The binder covers a patch where aromatic and other nonpolar side chains lie among charged ones, spread across helices and loops of the thiol reductase thioredoxin from Ligilactobacillus salivarius.

Target sequence: MYNYFRNYQYKKRIKKCEKLKEISIHQFKDLLNNEKKEFVLLGRPNCIYCRKYLPKIISSLEKNNISAYYLNVEEIPVEEGKEMFDKIKIEWLPSLIWIRSKNKVEILNTYSSSSAISLWLKGTLQLK

Starting minibinder, 73 residues: DEEEEEELAEAIEEAYEKMKEAAENGDESRIEWIYLQDKLSFNHPEYRKSRIARRFHRFLREAFREFLRRARQ

Computed backbone of the complex, before any changes:
Amino acid sequence: MYNYFRNYQYKKRIKKCEKLKEISIHQFKDLLNNEKKEFVLLGRPNCIYCRKYLPKIISSLEKNNISAYYLNVEEIPVEEGKEMFDKIKIEWLPSLIWIRSKNKVEILNTYSSSSAISLWLKGTLQLK
Amino acid sequence: DEEEEEELAEAIEEAYEKMKEAAENGDESRIEWIYLQDKLSFNHPEYRKSRIARRFHRFLREAFREFLRRARQ
């Protein structure tokens, strides 16, 4: 299967999910600066595990009626991307994060089971 | 499996070609950004289980160093 087709399917699945809203780096920075307590999915179409885990993540959001933003790191301008990842210490993609305060996020290991993802989403939202 | 290895190879080849293009333009910052994005993909715990994935990661790291050197001349 060609990489372009996989990228298209990934992007299409993001767009079709009502629980995901794609945002720009500018919008993400606004969320951080205004300390908006929101979930954000960080990913990229060219990431195998982003593509692999997306259905599980979408399913967890839908089942729990929880919304998140989506940020495509491939679309971030070079200098802003480097600056963002220097401040936000994610170790791998995909990463599901919770904005706790300005420049402080909690990171969910998307390696987790669907049940663990659901419990984290619900538990985190209750603390909101 | 064989499909995952093909996906890994395609991802590595794409990153290699993009870094090569950036190096031809002397764009060090773009080379670094391309490498960072793929490094985050390769740091995934499932990657660490695969010897083939680790070989591809080593290849990409060596390409990064080479293209960065070319961009600096």
């Amino acid at each position: 299967m060609y990489n372009y087709f996989r990228n298209y399917q990934y992007k299409k699945r993001i767009k079709k999910c009502e629980k995901l809203k794609e945002i720009s780096i500018h919008q993400f920075k606004d969320l951080l600066n205004n300390e908006k307590k929101e979930f954000v999915l960080l990913g990229r179409p060219n990431c195998i595990y982003c593509r692999k885990y997306l259905p599980k993540i979408i399913s967890s959001l839908e089942k729990n009626n929880i919304s998140a933003y989506y940020l495509n790191v491939e679309e971030i301008p070079v200098e802003e991307g480097k600056e963002m990842f220097d401040k936000i210490k994610i170790e791998w993609l995909p990463s599901l994060i919770w904005i706790r305060s300005k420049n402080k996020v909690e990171i969910l290991n998307t390696y987790s089971s669907s049940s663990a993802i659901s419990l984290w989403l619900k538990g985190t939202l209750q603390l909101k | 499996d064989e499909e995952e290895e093909e996906e890994l190879a395609e991802a590595i080849e794409e990153a290699y070609e993009k870094m090569k293009e950036a190096a031809e333009n002397g764009d060090e910052s773009r080379i670094e950004w391309i490498y960072l994005q793929d490094k985050l993909s390769f740091n995934h715990p499932e990657y660490r289980k695969s010897r083939i994935a680790r070989r591809f990661h080593r290849f990409l790291r060596e390409a990064f160093r080479e293209f960065l050197r070319r961009a600096r001349q």

All structures here are generated by a model, and binding effects are predicted from them rather than measured. Mutations are always in the binder, and each candidate is compared with the parent sequence, the best design up to that point.

## Positions 41 and 44

What does Ser41→Met/His44→Tyr do, in helix 2 and the following loop?

Prediction: The pair is predicted to be deleterious. Met41 touches target Cys47 and Ile48 but loses serine's hydrogen bond to target Arg44. Tyr44 keeps histidine's aromatic neighbors and adds target Leu93 and Pro94, while binder Trp33 loses its hydrogen bond to the target's Ile76 backbone. The mutations' effects cannot be separated.

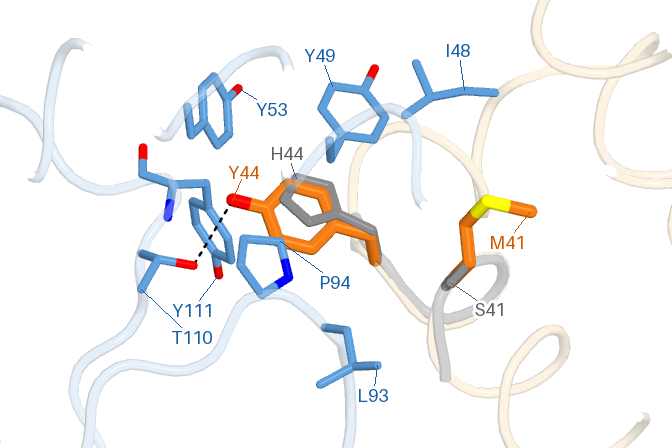
Ser41→Met/His44→Tyr near target Ile48, Tyr49 and Tyr111, with old side chains gray, new ones orange and target residues blue. Only one of the repeated predictions is pictured each time, with dashes for its possible hydrogen bonds; only those that persist from model to model count as bonds in the text.

## Tryptophan at 41

How does Ser41→Trp fare by itself?

Prediction: A strongly deleterious effect is expected. Tryptophan reaches target Ile48, but serine's bond to target Arg44 disappears, as does the Trp33 bond to the target backbone. The bulky ring probably fits poorly where a small hydroxyl sat.

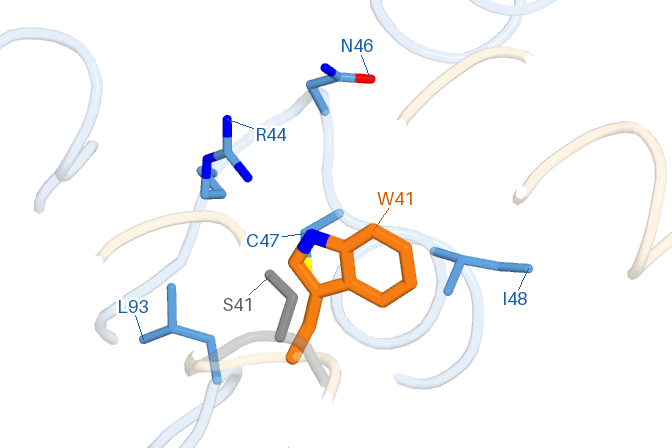
Ser41→Trp beside target Arg44, Cys47 and Ile48.

## Glutamine at 33

What follows from Trp33→Gln in helix 2?

Prediction: This mutation is predicted to be neutral, and the parent sequence stays. Glutamine preserves the hydrogen bond to the target's Ile76 backbone and the contact with Val78, giving up target Gly81, Lys82 and Phe85. Binder Leu36 now touches Gly81, perhaps compensating.

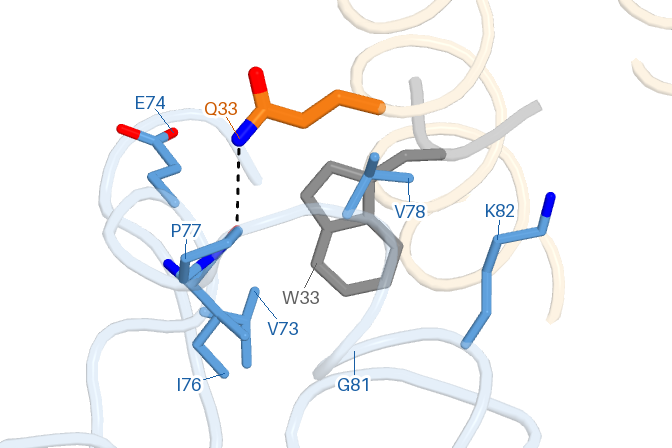
Trp33→Gln near target Ile76, Val78 and Lys82.

## Aspartate at 37

And Gln37→Asp, a turn further along?

Prediction: The candidate is predicted to be strongly deleterious. Glutamine hydrogen-bonds to target Arg44 and rests against target Glu74. With aspartate, the complex cannot be modelled reliably, so new contacts are unknown. A shorter, negative side chain near Glu74 is a possible cause.

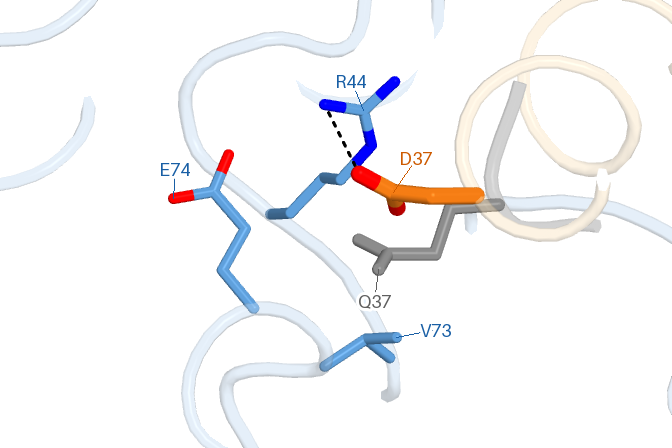
Gln37→Asp with target Arg44, Val73 and Glu74.

## Asparagine at 33

Does Trp33→Asn behave like the glutamine substitution?

Prediction: Here the computed effect is deleterious. Asparagine, like glutamine, retains target Ile76 and Val78, but binder Leu36 now also lets go of target Phe85. The shorter amide may leave this nonpolar patch too bare, despite new bonds from binder Gln37 to the target backbone.

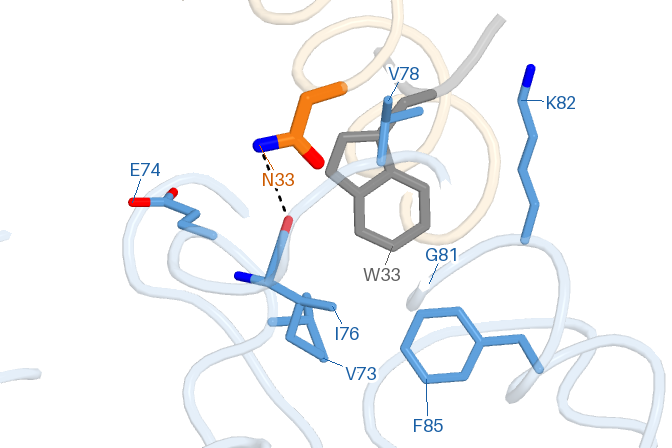
Trp33→Asn near target Ile76, Val78 and Phe85.

## Glutamate at 41

What happens with Ser41→Glu?

Prediction: Glutamate is predicted to be deleterious. It replaces serine's hydrogen bond to target Arg44 with a salt bridge and bonds to the target's Ile48 backbone, yet the Trp33 backbone bond is lost again. Every replacement tried here is larger than serine, suggesting that size matters more than charge pairing.

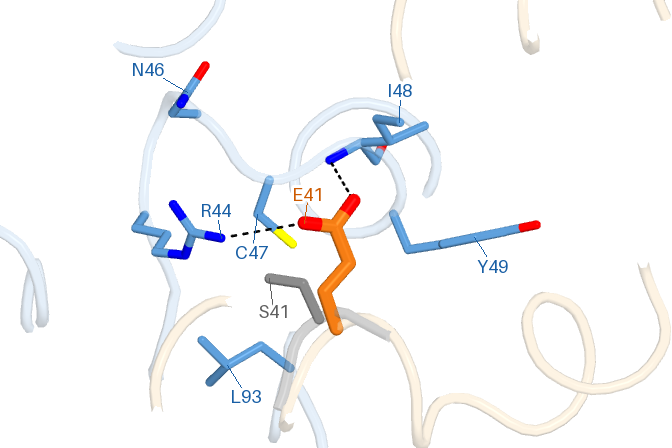
Ser41→Glu beside target Arg44, Cys47 and Ile48.

## Asparagine at 44

How does the loop respond to His44→Asn?

Prediction: The mutation is predicted to be beneficial, giving a new parent sequence. Histidine touches target Tyr49, Tyr53, Trp92 and Tyr111, whereas asparagine touches only Tyr49. The local contacts do not explain the gain. Helix 1 may settle better, since binder Ala11 and Glu14 form new hydrogen bonds to target Asn46 and Asn7, respectively.

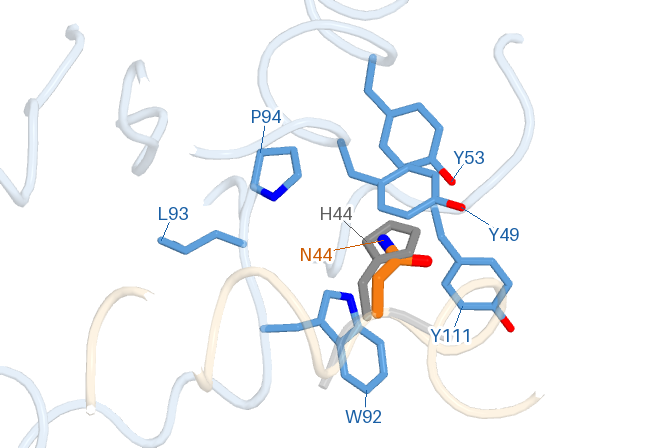
His44→Asn among target Tyr49, Tyr53, Trp92 and Tyr111.

## Alanine at 40

What is the effect of Leu40→Ala in helix 2?

Prediction: A neutral effect is computed, so leucine stays. Alanine loses target Phe85 and Glu91 but still touches Trp92 and Leu93. The backbone-to-backbone hydrogen bond with target Leu93 survives, which may explain why a methyl group suffices.

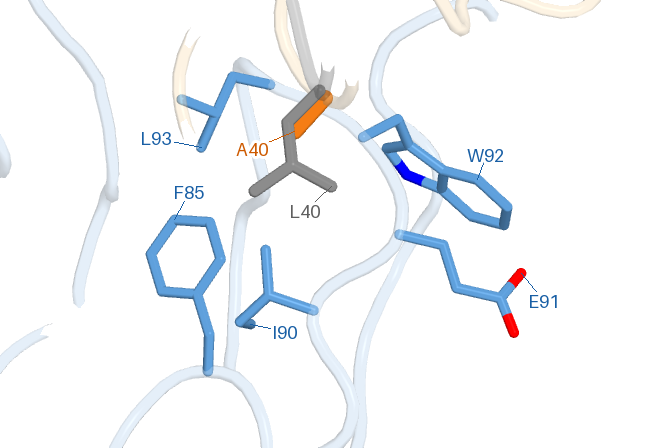
Leu40→Ala near target Phe85, Trp92 and Leu93.

## Positions 13 and 44

What comes of Glu13→Arg/Asn44→Ile, in helix 1 and the loop?

Prediction: Together they are predicted to be beneficial, and both enter the parent sequence. Neither residue at 13 contacts the target consistently. Ile44 extends from target Tyr49 to Tyr53 and Trp92, plausibly because a branched hydrocarbon suits these rings. Still, the reversed charge at 13 could contribute.

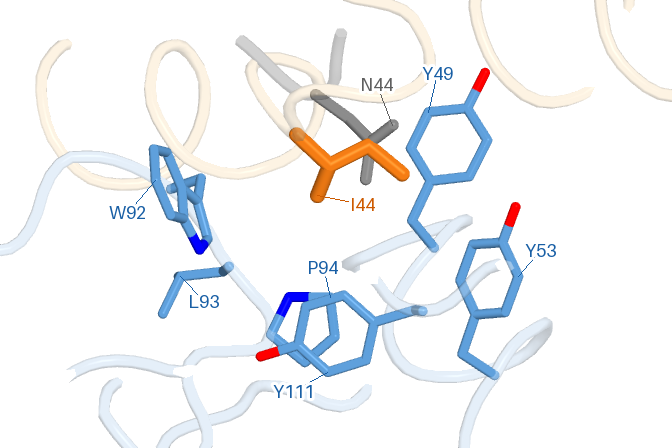
Asn44→Ile among target Tyr49, Tyr53 and Trp92.

## Glutamine at 4

Does Glu4→Gln matter, near the start of helix 1?

Prediction: It is expected to be deleterious. Glutamate lies against target Ile48, hydrogen-bonds to Tyr49 and forms a salt bridge with Lys52. Glutamine only grazes these residues, suggesting that the charge helps seat this end of the helix.

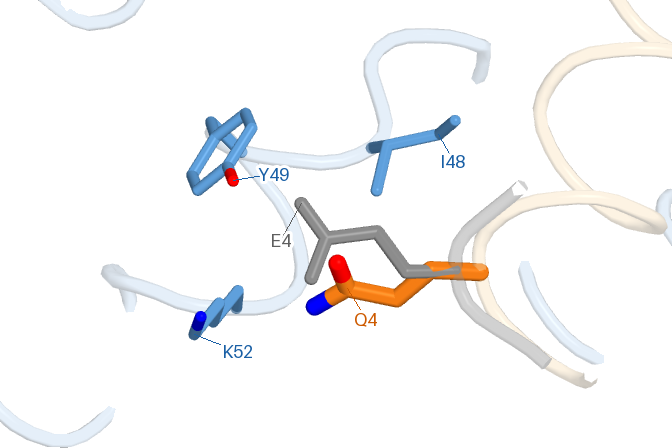
Glu4→Gln near target Ile48, Tyr49 and Lys52.

## Methionine at 40

Where does Leu40→Met lead?

Prediction: Methionine is predicted to be neutral and is not kept. This flexible side chain of similar size reproduces leucine's contacts with target Phe85 and Ile90 through Leu93, with the backbone hydrogen bond intact.

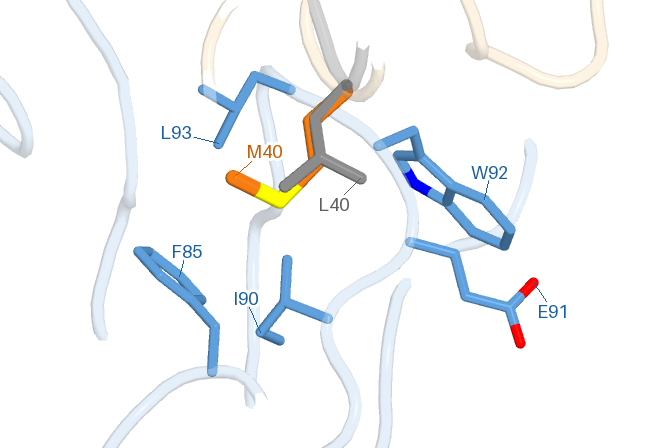
Leu40→Met with target Phe85, Ile90, Trp92 and Leu93.

## Tyrosine at 10

What about Glu10→Tyr in helix 1?

Prediction: The modelled effect is neutral, leaving the parent sequence unchanged. Tyrosine keeps the contact with target Asn3 and adds Tyr2. Meanwhile, binder Glu4 loses its bonds to target Tyr49 and Lys52, so gains and losses may cancel.

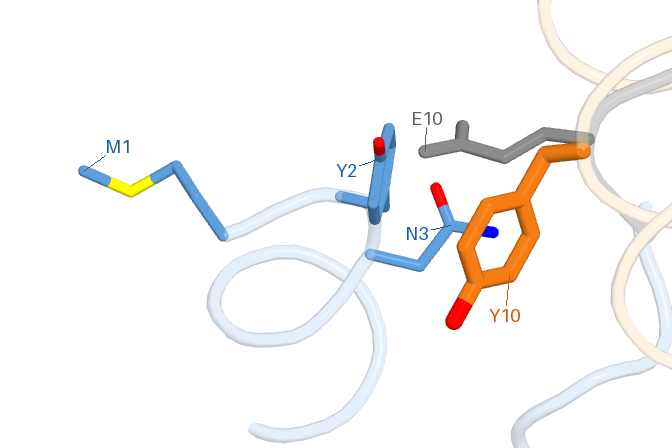
Glu10→Tyr beside target Tyr2 and Asn3.

## Phenylalanine at 8

How is Leu8→Phe received in the same helix?

Prediction: This candidate is predicted to be neutral and is set aside. Leucine touches target Ile48, and the ring also reaches Tyr49. Losing the salt bridge between binder Glu4 and target Lys52 may offset that packing.

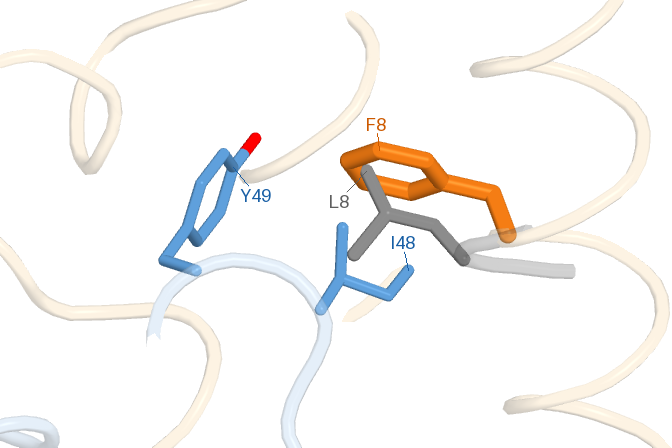
Leu8→Phe against target Ile48 and Tyr49.

## Position 40 in the current parent

What does Leu40→Ala do with Arg13 and Ile44 present?

Prediction: Now it is predicted to be beneficial, and Ala40 joins the parent sequence. Alanine again keeps target Trp92 and Leu93 and the backbone bond, while releasing Phe85, Ile90 and Glu91. Binder Arg30, Trp33 and Leu36 gain contacts with target Val78, Val73 and Lys82, respectively. The smaller residue may let helix 2 settle differently, although its earlier neutral result shows that any benefit depends on context.

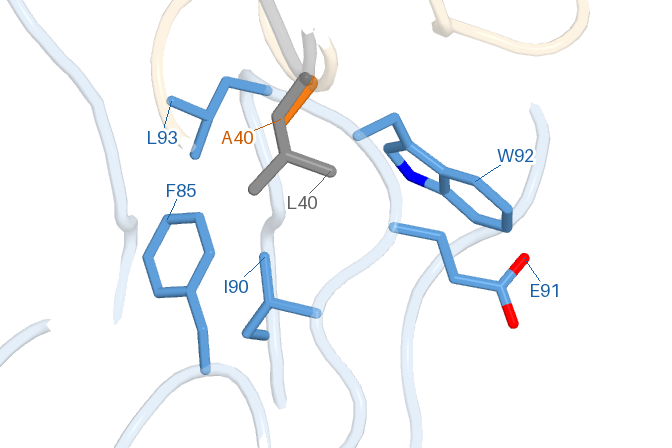
Leu40→Ala with target Phe85, Ile90, Trp92 and Leu93.

## Positions 13 and 42

How does Arg13→Asn/Phe42→Pro, spanning helices 1 and 2, compare?

Prediction: The combination is predicted to be strongly deleterious. Position 13 remains without a lasting target contact, and proline loses phenylalanine's packing against target Ile48. Binder Ser41 loses its bond to target Arg44, and binder Asn43 leaves target Trp92. Proline lacks a backbone NH and may distort the helix, though neither mutation is tested alone.

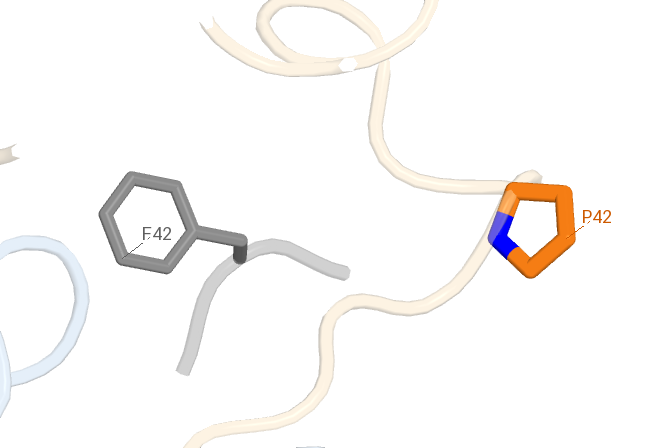
Phe42→Pro, with the old binder overlaid on the new pose and no target residue near enough to draw.

## Phenylalanine at 47

What does Tyr47→Phe change in the loop?

Prediction: Removing the hydroxyl is predicted to be neutral, so tyrosine remains. The ring still lies against target Tyr49 but no longer touches Lys52 or Tyr53, suggesting that those contacts add little.

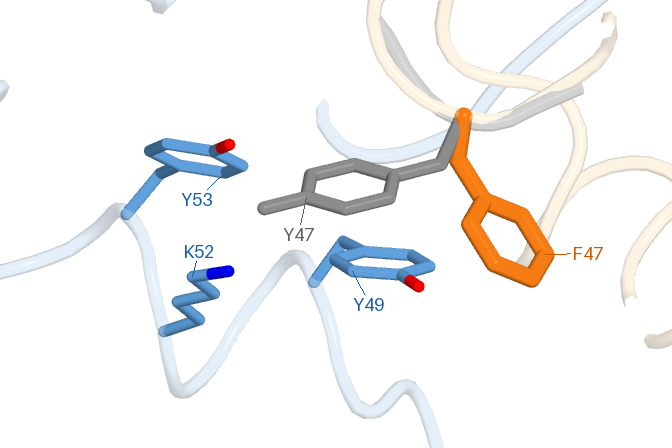
Tyr47→Phe near target Tyr49, Lys52 and Tyr53.

## The design and its target

The best design carries Glu13→Arg/Leu40→Ala/His44→Ile. Together these are predicted to be strongly beneficial relative to the start, with a confidently modelled interface.

Final sequence: DEEEEEELAEAIREAYEKMKEAAENGDESRIEWIYLQDKASFNIPEYRKSRIARRFHRFLREAFREFLRRARQ

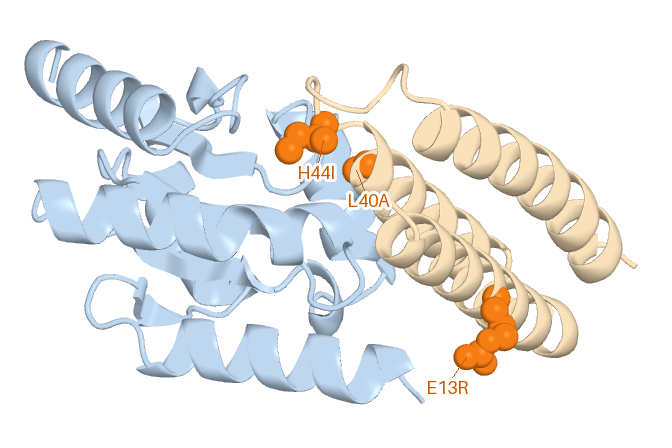
The final complex, with the target pale blue, the binder pale orange and side chains that differ from the start as orange spheres.

The predictions favor an interface carried by helix 2 and its following loop. At binder position 41 they prefer a small serine bonding to target Arg44, with Gln37 and the salt-bridging Asp38 nearby. Position 40 bonds through its backbone to target Leu93 and does best with alanine in the final context. Trp33 covers the target's Val78 to Phe85 patch, where glutamine is tolerated. Ile44, adopted alongside Arg13, lies among the target's aromatic rings.

In helix 1, Glu7 pairs with target Arg6 and Arg51. Glutamate is favored over glutamine at 4, although its contacts do not persist in the final model. Added aromatic bulk at 8 or 10 brings no predicted gain.

The predictions argue against larger residues at 41, aspartate at 37, asparagine at 33 and, less certainly, proline at 42. Extra contacts alone are a poor guide to what they favor on this surface.